Designing a nanobody against a Bacillota HMA domain

Let us begin with a glutamine. It sits at the end of a helix in our target, an HMA domain-containing protein from Bacillota, and its amide can both give and accept hydrogen bonds. Several side chains of our binder, a 117-residue nanobody, gather around it. All the structures and binding outcomes we will discuss are computed, and none comes from an experiment.

Here is the target: MADLVATSLKVYGMRDAAAAQRAYDALRQIDGVQQISMNVTLRRINVTHTPRRGITQELVAALRSLGFYAQQKG

And here is the starting nanobody: QVQLQESGGGLVQPGGSLRLSCAASGFTSSINSMRWYRQAPGEEREFVAFIYVDIDIPNYADSVKGRFTISRDNGKNTLYLQMNSLKPEDTAVYFCVAALPGYRKSWGQGTQVTVSS

Folding the sequences together gives this model.
Amino acid sequence: MADLVATSLKVYGMRDAAAAQRAYDALRQIDGVQQISMNVTLRRINVTHTPRRGITQELVAALRSLGFYAQQKG
Amino acid sequence: QVQLQESGGGLVQPGGSLRLSCAASGFTSSINSMRWYRQAPGEEREFVAFIYVDIDIPNYADSVKGRFTISRDNGKNTLYLQMNSLKPEDTAVYFCVAALPGYRKSWGQGTQVTVSS
């Protein structure tokens, strides 16, 4: 049975609903992502995912590639 | 519906090179992004590289930066992975993945890369 873990991201650039949707869609494209919880006011995205190697780097790179500033915070 | 077929895998000595191809067919205009993952026996799948279709900027895992190059042909139906300076730890089955509308994904069957003397 696969365990799920959570990664918390600090994300700048989600200025409106359309930008937030773009960020959501980018993360949903990544294999192993199960749930995404977004708080635009706090500039935070929490991603529940499988614990495979490189996935946190992939999450950050996906957002940065679209022009967001993104950091893993936990 | 999109179908993917990988090719170009094989046996190569350390320091060698291989070029992987992923040919996409079907409703290829629907593809949002394409990725390479790899999986060694008994291990979880590992991110290698990706590119968004509408933004032609490649992204790489730290373990392959400077050695691997992801690209697409002019017709944009074939994804490539040029692998240089190959190491034994690069040995894996390499999978091509296309992200589709509705948060769906299409996976290729994989192509084996073996780096051994």
């Amino acid at each position: 049975m696969a365990d799920l873990v959570a990664t918390s991201l600090k994300v700048y650039g989600m200025r409106d609903a359309a930008a937030a949707q773009r960020a959501y869609d980018a993360l949903r494209q990544i294999d192993g992502v199960q749930q995404i919880s977004m708080n635009v006011t706090l500039r935070r995205i929490n991603v529940t995912h499988t614990p495979r190697r490189g996935i946190t780097q992939e999450l950050v790179a996906a957002l940065r590639s679209l022009g967001f500033y993104a950091q893993q915070k936990g | 519906q999109v179908q993917l077929q990988e090719s170009g895998g094989g046996l190569v000595q350390p320091g060698g090179s291989l070029r992987l191809s992923c040919a996409a067919s079907g409703f290829t205009s629907s593809i949002n992004s394409m990725r390479w993952y790899r999986q060694a026996p008994g291990e979880e799948r590992e991110f290698v590289a990706f590119i968004y279709v509408d933004i032609d900027i490649p992204n790489y895992a730290d373990s392959v930066k400077g050695r691997f190059t992801i690209s697409r042909d002019n017709g944009k139906n074939t994804l490539y992975l040029q692998m240089n300076s190959l190491k034994p730890e690069d040995t894996a089955v390499y999978f091509c993945v296309a992200a589709l509308p509705g948060y769906r994904k299409s996976w290729g069957q994989g192509t084996q890369v073996t780096v051994s003397s």

We number each chain sequentially, without an antibody numbering scheme. That glutamine is the target's Gln29. A neighbouring helix offers Glu58, Ala61, Ala62, Ser65 and Leu66, and loops add the charges of Asp31, Arg52 and Arg53. The nanobody meets this surface with its three CDR loops and its framework. In each trial, a script makes replacements in the best design so far, which we call the parent.

We start with Y52T in CDR2 and Y103R in CDR3, which together are expected to reduce affinity sharply. In the parent, Tyr52 lies against the target's Ala62, Ser65 and Leu66, while Tyr103 rests on Tyr24, Asp25 and Arg28 and hydrogen bonds to Gln21 and Asp25. The variant has no reliable placement. Losing both rings plausibly removes too much contact surface, though we cannot divide the blame.

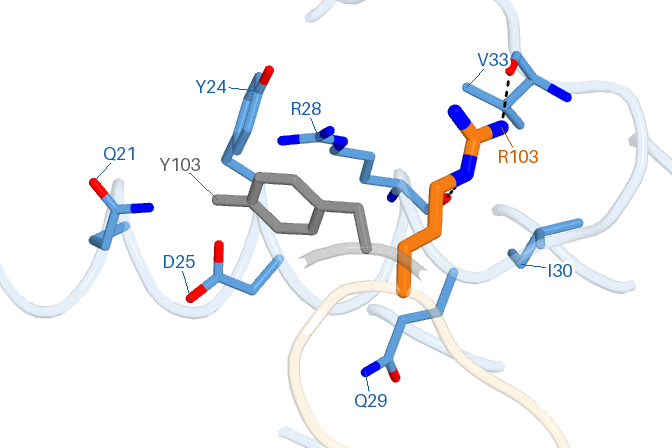
Y103R near the target's Tyr24, Asp25 and Arg28, with the old side chain gray, the new one orange and target residues blue. Only one of the repeated predictions is pictured each time, with dashes for its possible hydrogen bonds; the text follows the consensus of the predictions, so the two can differ.

With N32T in CDR1 and Y103L, predicted affinity falls. Thr32 makes a hydrogen bond to the target's Gln29, which asparagine only grazed. Leu103, however, keeps just the contact with Arg28 and has no hydroxyl to offer Gln21 or Asp25.

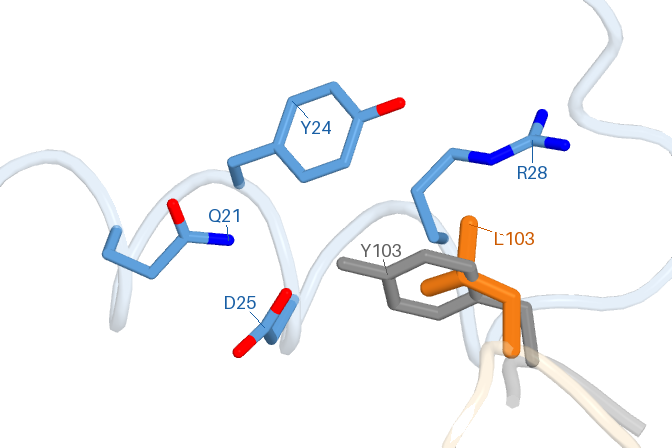
Y103L beside the target's Gln21, Tyr24, Asp25 and Arg28.

Next comes A99I in CDR3, and predicted affinity drops steeply. Isoleucine touches the target's Gln29 as alanine did, and the binder's Arg35 gains a hydrogen bond to that glutamine. But framework Tyr37 loses its hold on the target's Asp31, and Glu44 leaves the target's Arg52. A branched, nonpolar side chain here may nudge the framework out of register.

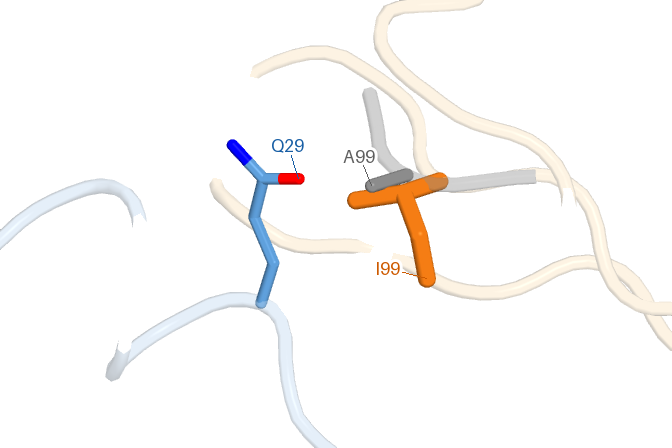
A99I next to the target's Gln29.

S33D, in CDR1, is expected to reduce affinity greatly. Ser33 hydrogen bonds to the target's Gln29, and with aspartate the complex can no longer be modelled with confidence. The likely trouble is a negative charge, costly to strip of water, where a neutral hydroxyl sat.

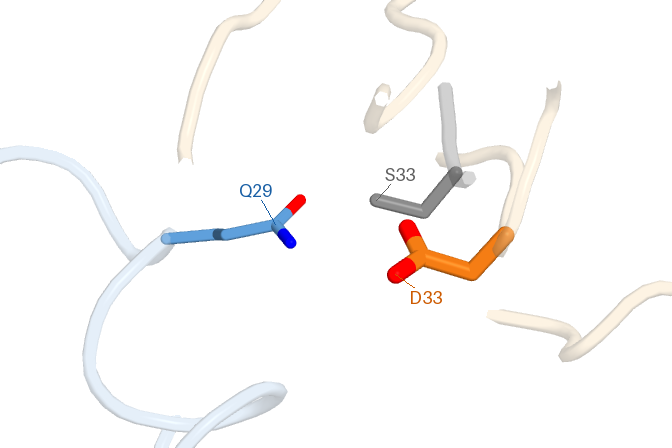
S33D next to the target's Gln29.

Pairing S33I with R35Y, also in CDR1, sends predicted affinity far down. Isoleucine cannot make the serine's hydrogen bond, and tyrosine cannot reproduce the salt bridge from Arg35 to the target's Glu58. No dependable binding arrangement emerges, and either loss could be responsible.

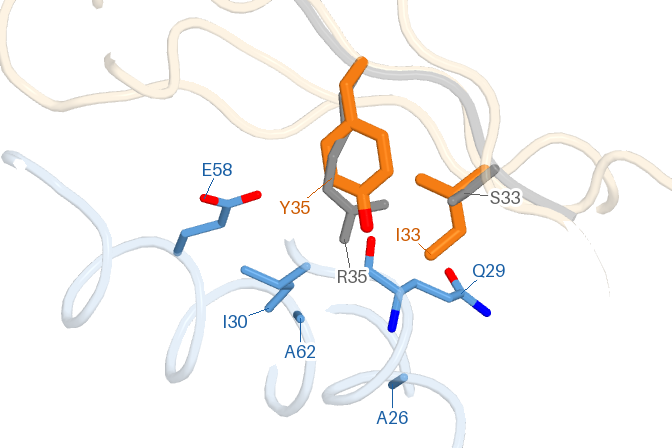
S33I and R35Y, laid onto the parent's pose, near the target's Gln29 and Glu58.

In CDR2, Y52W and N59R bring a large fall in predicted affinity. The parent's Tyr52 hydrogen bonds to the backbone of the target's Ala62, and Asn59 to Ser65. Both replacements are bigger and may crowd this helix, but with the variant's position uncertain, that remains an inference.

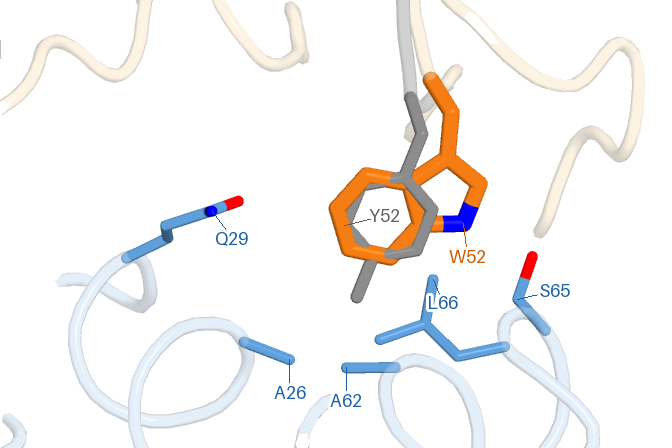
Y52W, laid onto the parent's pose, near the target's Ala62, Ser65 and Leu66.

R35N with F50Y, in CDR2, is likewise expected to reduce affinity severely. Asparagine gives up the charge that pairs with the target's Glu58, and tyrosine adds a hydroxyl to a ring that sits against the nonpolar Ala61 and Ala62. Either could explain why the nanobody finds no convincing fit.

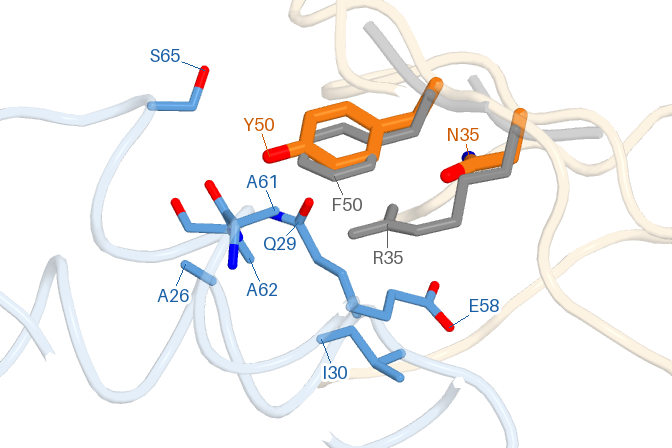
R35N and F50Y, laid onto the parent's pose, near the target's Glu58, Ala61 and Ala62.

Now take N59I alone: predicted affinity falls. Isoleucine leans on the target's Ala61 and Ser65 but gives up the hydrogen bond to Ser65. The binder's Phe50 and Tyr52 also lose packing against the alanines, and its Asp62 loses a backbone hydrogen bond to Gln57. The asparagine seems to help seat its neighbours along the helix.

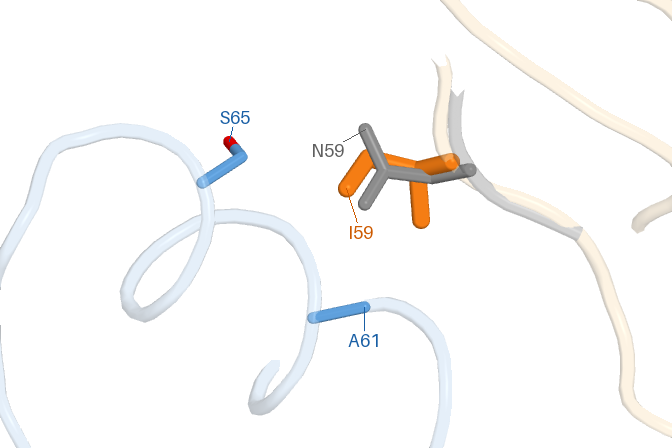
N59I beside the target's Ala61 and Ser65.

N32T by itself leaves predicted affinity essentially unchanged, so we keep the parent. Threonine again hydrogen bonds to the target's Gln29, which shows that an extra bond need not bring a gain. It also suggests that Y103L caused the decline when the two were paired.

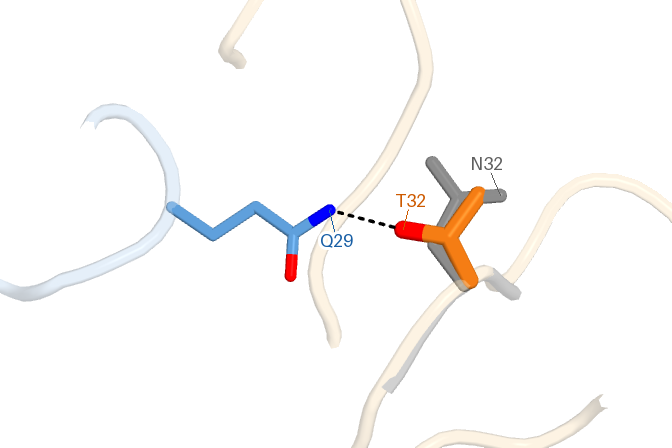
N32T next to the target's Gln29.

Under R35Y and F50A, predicted affinity falls a long way. The salt bridge to the target's Glu58 goes, as does the ring covering Ala61 and Ala62, and no trustworthy complex results. Replacing Arg35 has repeatedly gone badly, though always alongside another change.

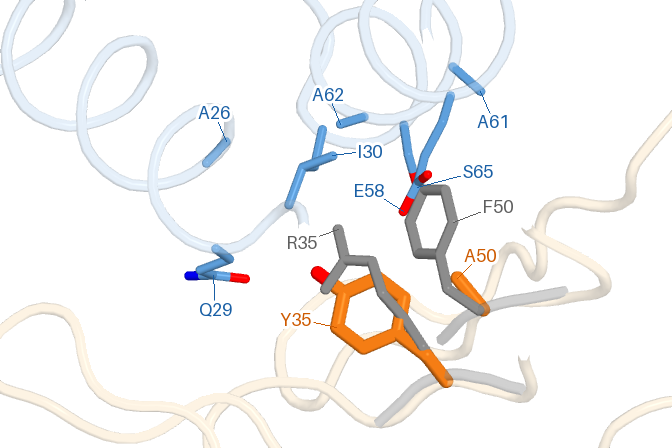
R35Y and F50A, laid onto the parent's pose, near the target's Glu58, Ala61 and Ala62.

Y52F together with K105R, in CDR3, is expected to enhance affinity, and this variant becomes the parent. Phe52 gives up the hydrogen bond to the backbone of the target's Ala62, but keeps the packing and extends it to Ala26 and Gln29. Arg105 retains the lysine's bond to the backbone of Arg28 and trades contact with Gln29 and Ile30 for a salt bridge to Asp31. Elsewhere, the binder's Tyr37 and Tyr103 lose hydrogen bonds to the Asp31 backbone and Gln21, respectively. Broader packing and the new charge pair could each account for the gain.

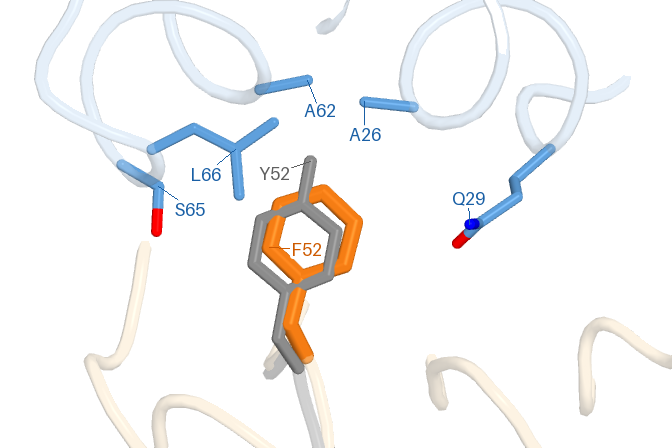
Y52F among the target's Ala26, Gln29, Ala62, Ser65 and Leu66.

With I55N in CDR2, predicted affinity rises, and we carry the replacement forward. Ile55 rested on the target's Leu66, whereas Asn55 hydrogen bonds to both the side chain and the backbone of Ser65. The binder's Arg35 loses its packing on Gln29. Near the end of a helix, backbone groups often lack partners, so an amide may suit this spot better than a hydrocarbon.

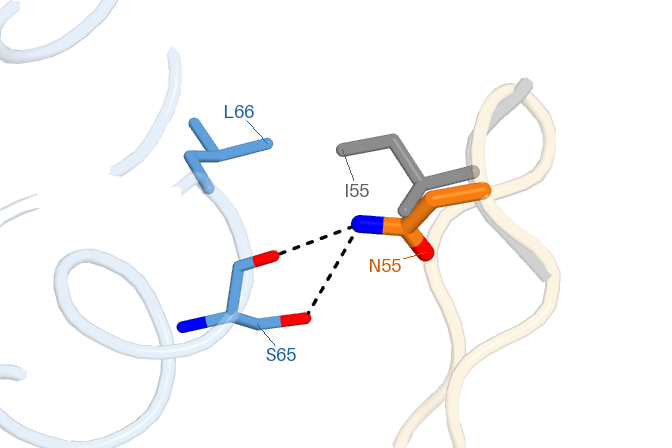
I55N beside the target's Ser65 and Leu66.

I57F and N59D, both in CDR2, are expected to reduce affinity markedly. Ile57 only brushes the target's Ser65, while Asn59 hydrogen bonds to it and touches Ala61. The variant cannot be placed reliably. The added ring may crowd the helix, or the aspartate may suffer from having a charge and no amide hydrogen to donate.

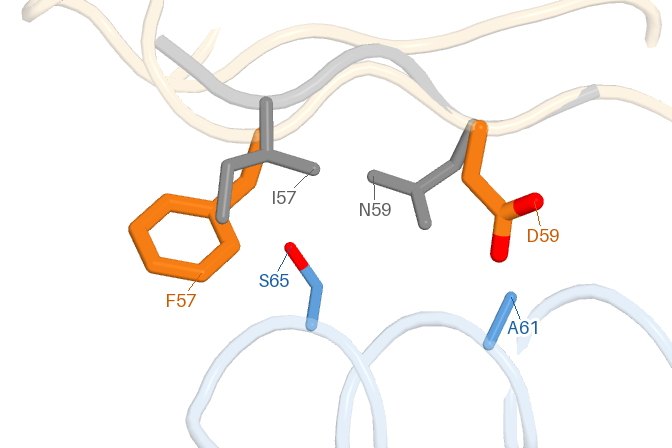
I57F and N59D, laid onto the parent's pose, near the target's Ala61 and Ser65.

Predicted affinity rises with S33T and A99N, and both pass into the new parent. Thr33 preserves the hydrogen bond to the target's Gln29. Asn99 keeps the alanine's contact and adds a bond to the glutamine's backbone, while the binder's Arg35 also bonds to Gln29. Against that, Tyr37 loses packing on the target's Asp31, and the binder's Asp62 loses a hydrogen bond to Gln57. Unlike isoleucine, asparagine at position 99 brings polar groups to a polar partner, though we cannot separate its effect from the threonine's.

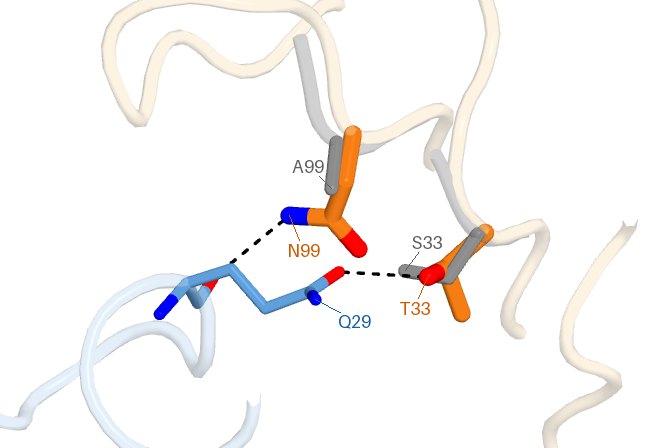
S33T and A99N around the target's Gln29.

The pair F50H and F52Y lowers predicted affinity sharply. In the parent, Phe50 covers the target's Glu58, Ala61 and Ala62, and Phe52 covers Ala62, Ser65 and Leu66. Both replacements make this largely nonpolar contact more polar, and the modelled complex becomes unreliable.

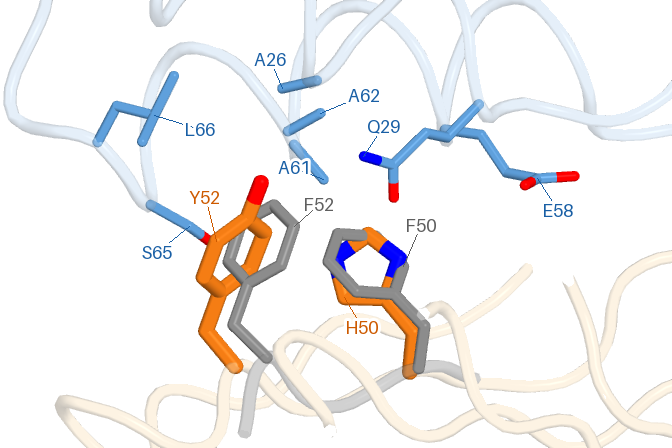
F50H and F52Y near the target's Glu58, Ala61, Ala62, Ser65 and Leu66.

I57Y with R105D is expected to reduce affinity substantially. By now, Arg105 hydrogen bonds to the backbone of the target's Gln29 and forms a salt bridge with Asp31. Aspartate would face a like charge there, which could explain the lack of a credible complex, although the larger ring near Ser65 may contribute.

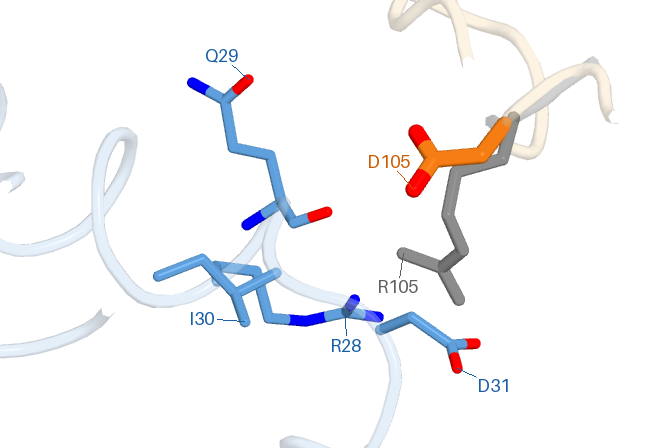
R105D, laid onto the parent's pose, near the target's Gln29 and Asp31.

F52Y with R105H leaves predicted affinity about level, and the parent stays. Tyr52 regains the hydrogen bond to the backbone of the target's Ala62. His105 keeps the bond to the Gln29 backbone and still touches Asp31, but without a salt bridge, and the binder's Arg35 loses its bond to Gln29. So that salt bridge appears dispensable in this setting. And since Tyr52 is tolerated here, F50H becomes the likelier cause of the fall seen with F50H and F52Y.

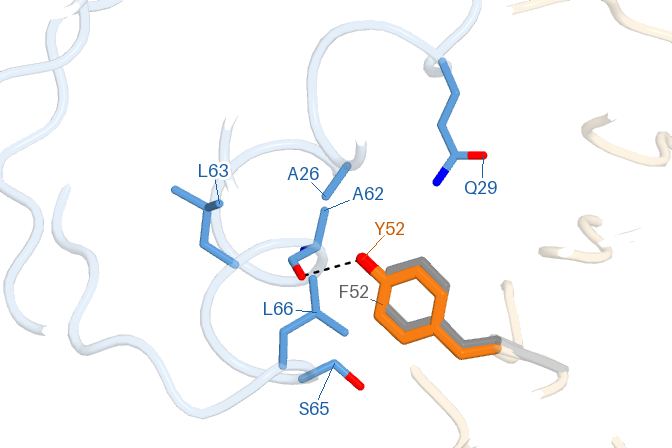
F52Y beside the target's Ala62, Ser65 and Leu66.

The best design overall therefore carries S33T, Y52F, I55N, A99N and K105R. Its interface is modelled with confidence, and its predicted affinity is far above that of the start.

Here is its sequence: QVQLQESGGGLVQPGGSLRLSCAASGFTSSINTMRWYRQAPGEEREFVAFIFVDNDIPNYADSVKGRFTISRDNGKNTLYLQMNSLKPEDTAVYFCVANLPGYRRSWGQGTQVTVSS

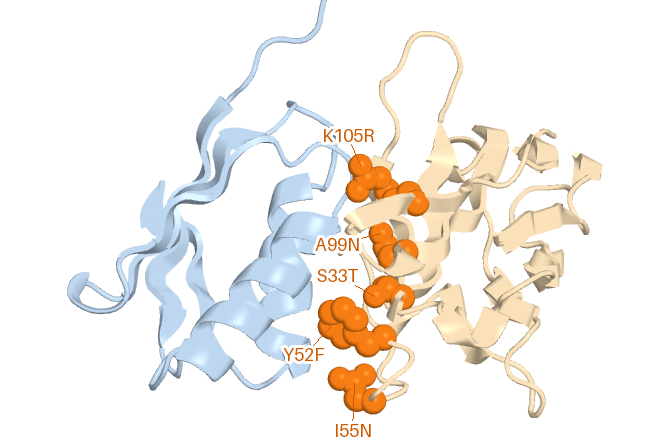
The final complex, with the target pale blue, the binder pale orange and side chains that differ from the start as orange spheres.

So what does this target want? Around its Gln29, the predictions favor compact, neutral hydrogen bonders: serine or threonine at binder position 33 and asparagine at 99. They favor keeping Arg35 opposite the target's Glu58, and Tyr103 across Tyr24, Asp25 and Arg28. Position 105 suits a side chain that can donate a hydrogen bond to the backbone near Asp31, with arginine adding a salt bridge and histidine apparently tolerated.

Along the target's other helix, they favor phenylalanine at binder position 50 and phenylalanine or tyrosine at 52, covering Ala61, Ala62 and Leu66, with asparagines at 55 and 59 for Ser65. The framework contributes too, though it was never varied: Tyr37 meets the target's Glu58, Glu43 pairs with Arg53, and Arg45 with Asp31.

The clearest things to avoid are aspartate at binder position 33 and isoleucine at 59 or 99, each of which lowers predicted affinity alone. With less certainty, since the evidence comes from paired replacements, the predictions also argue against giving up Arg35, Phe50 or Tyr103, putting a ring at 57, or facing the target's Asp31 with another acid.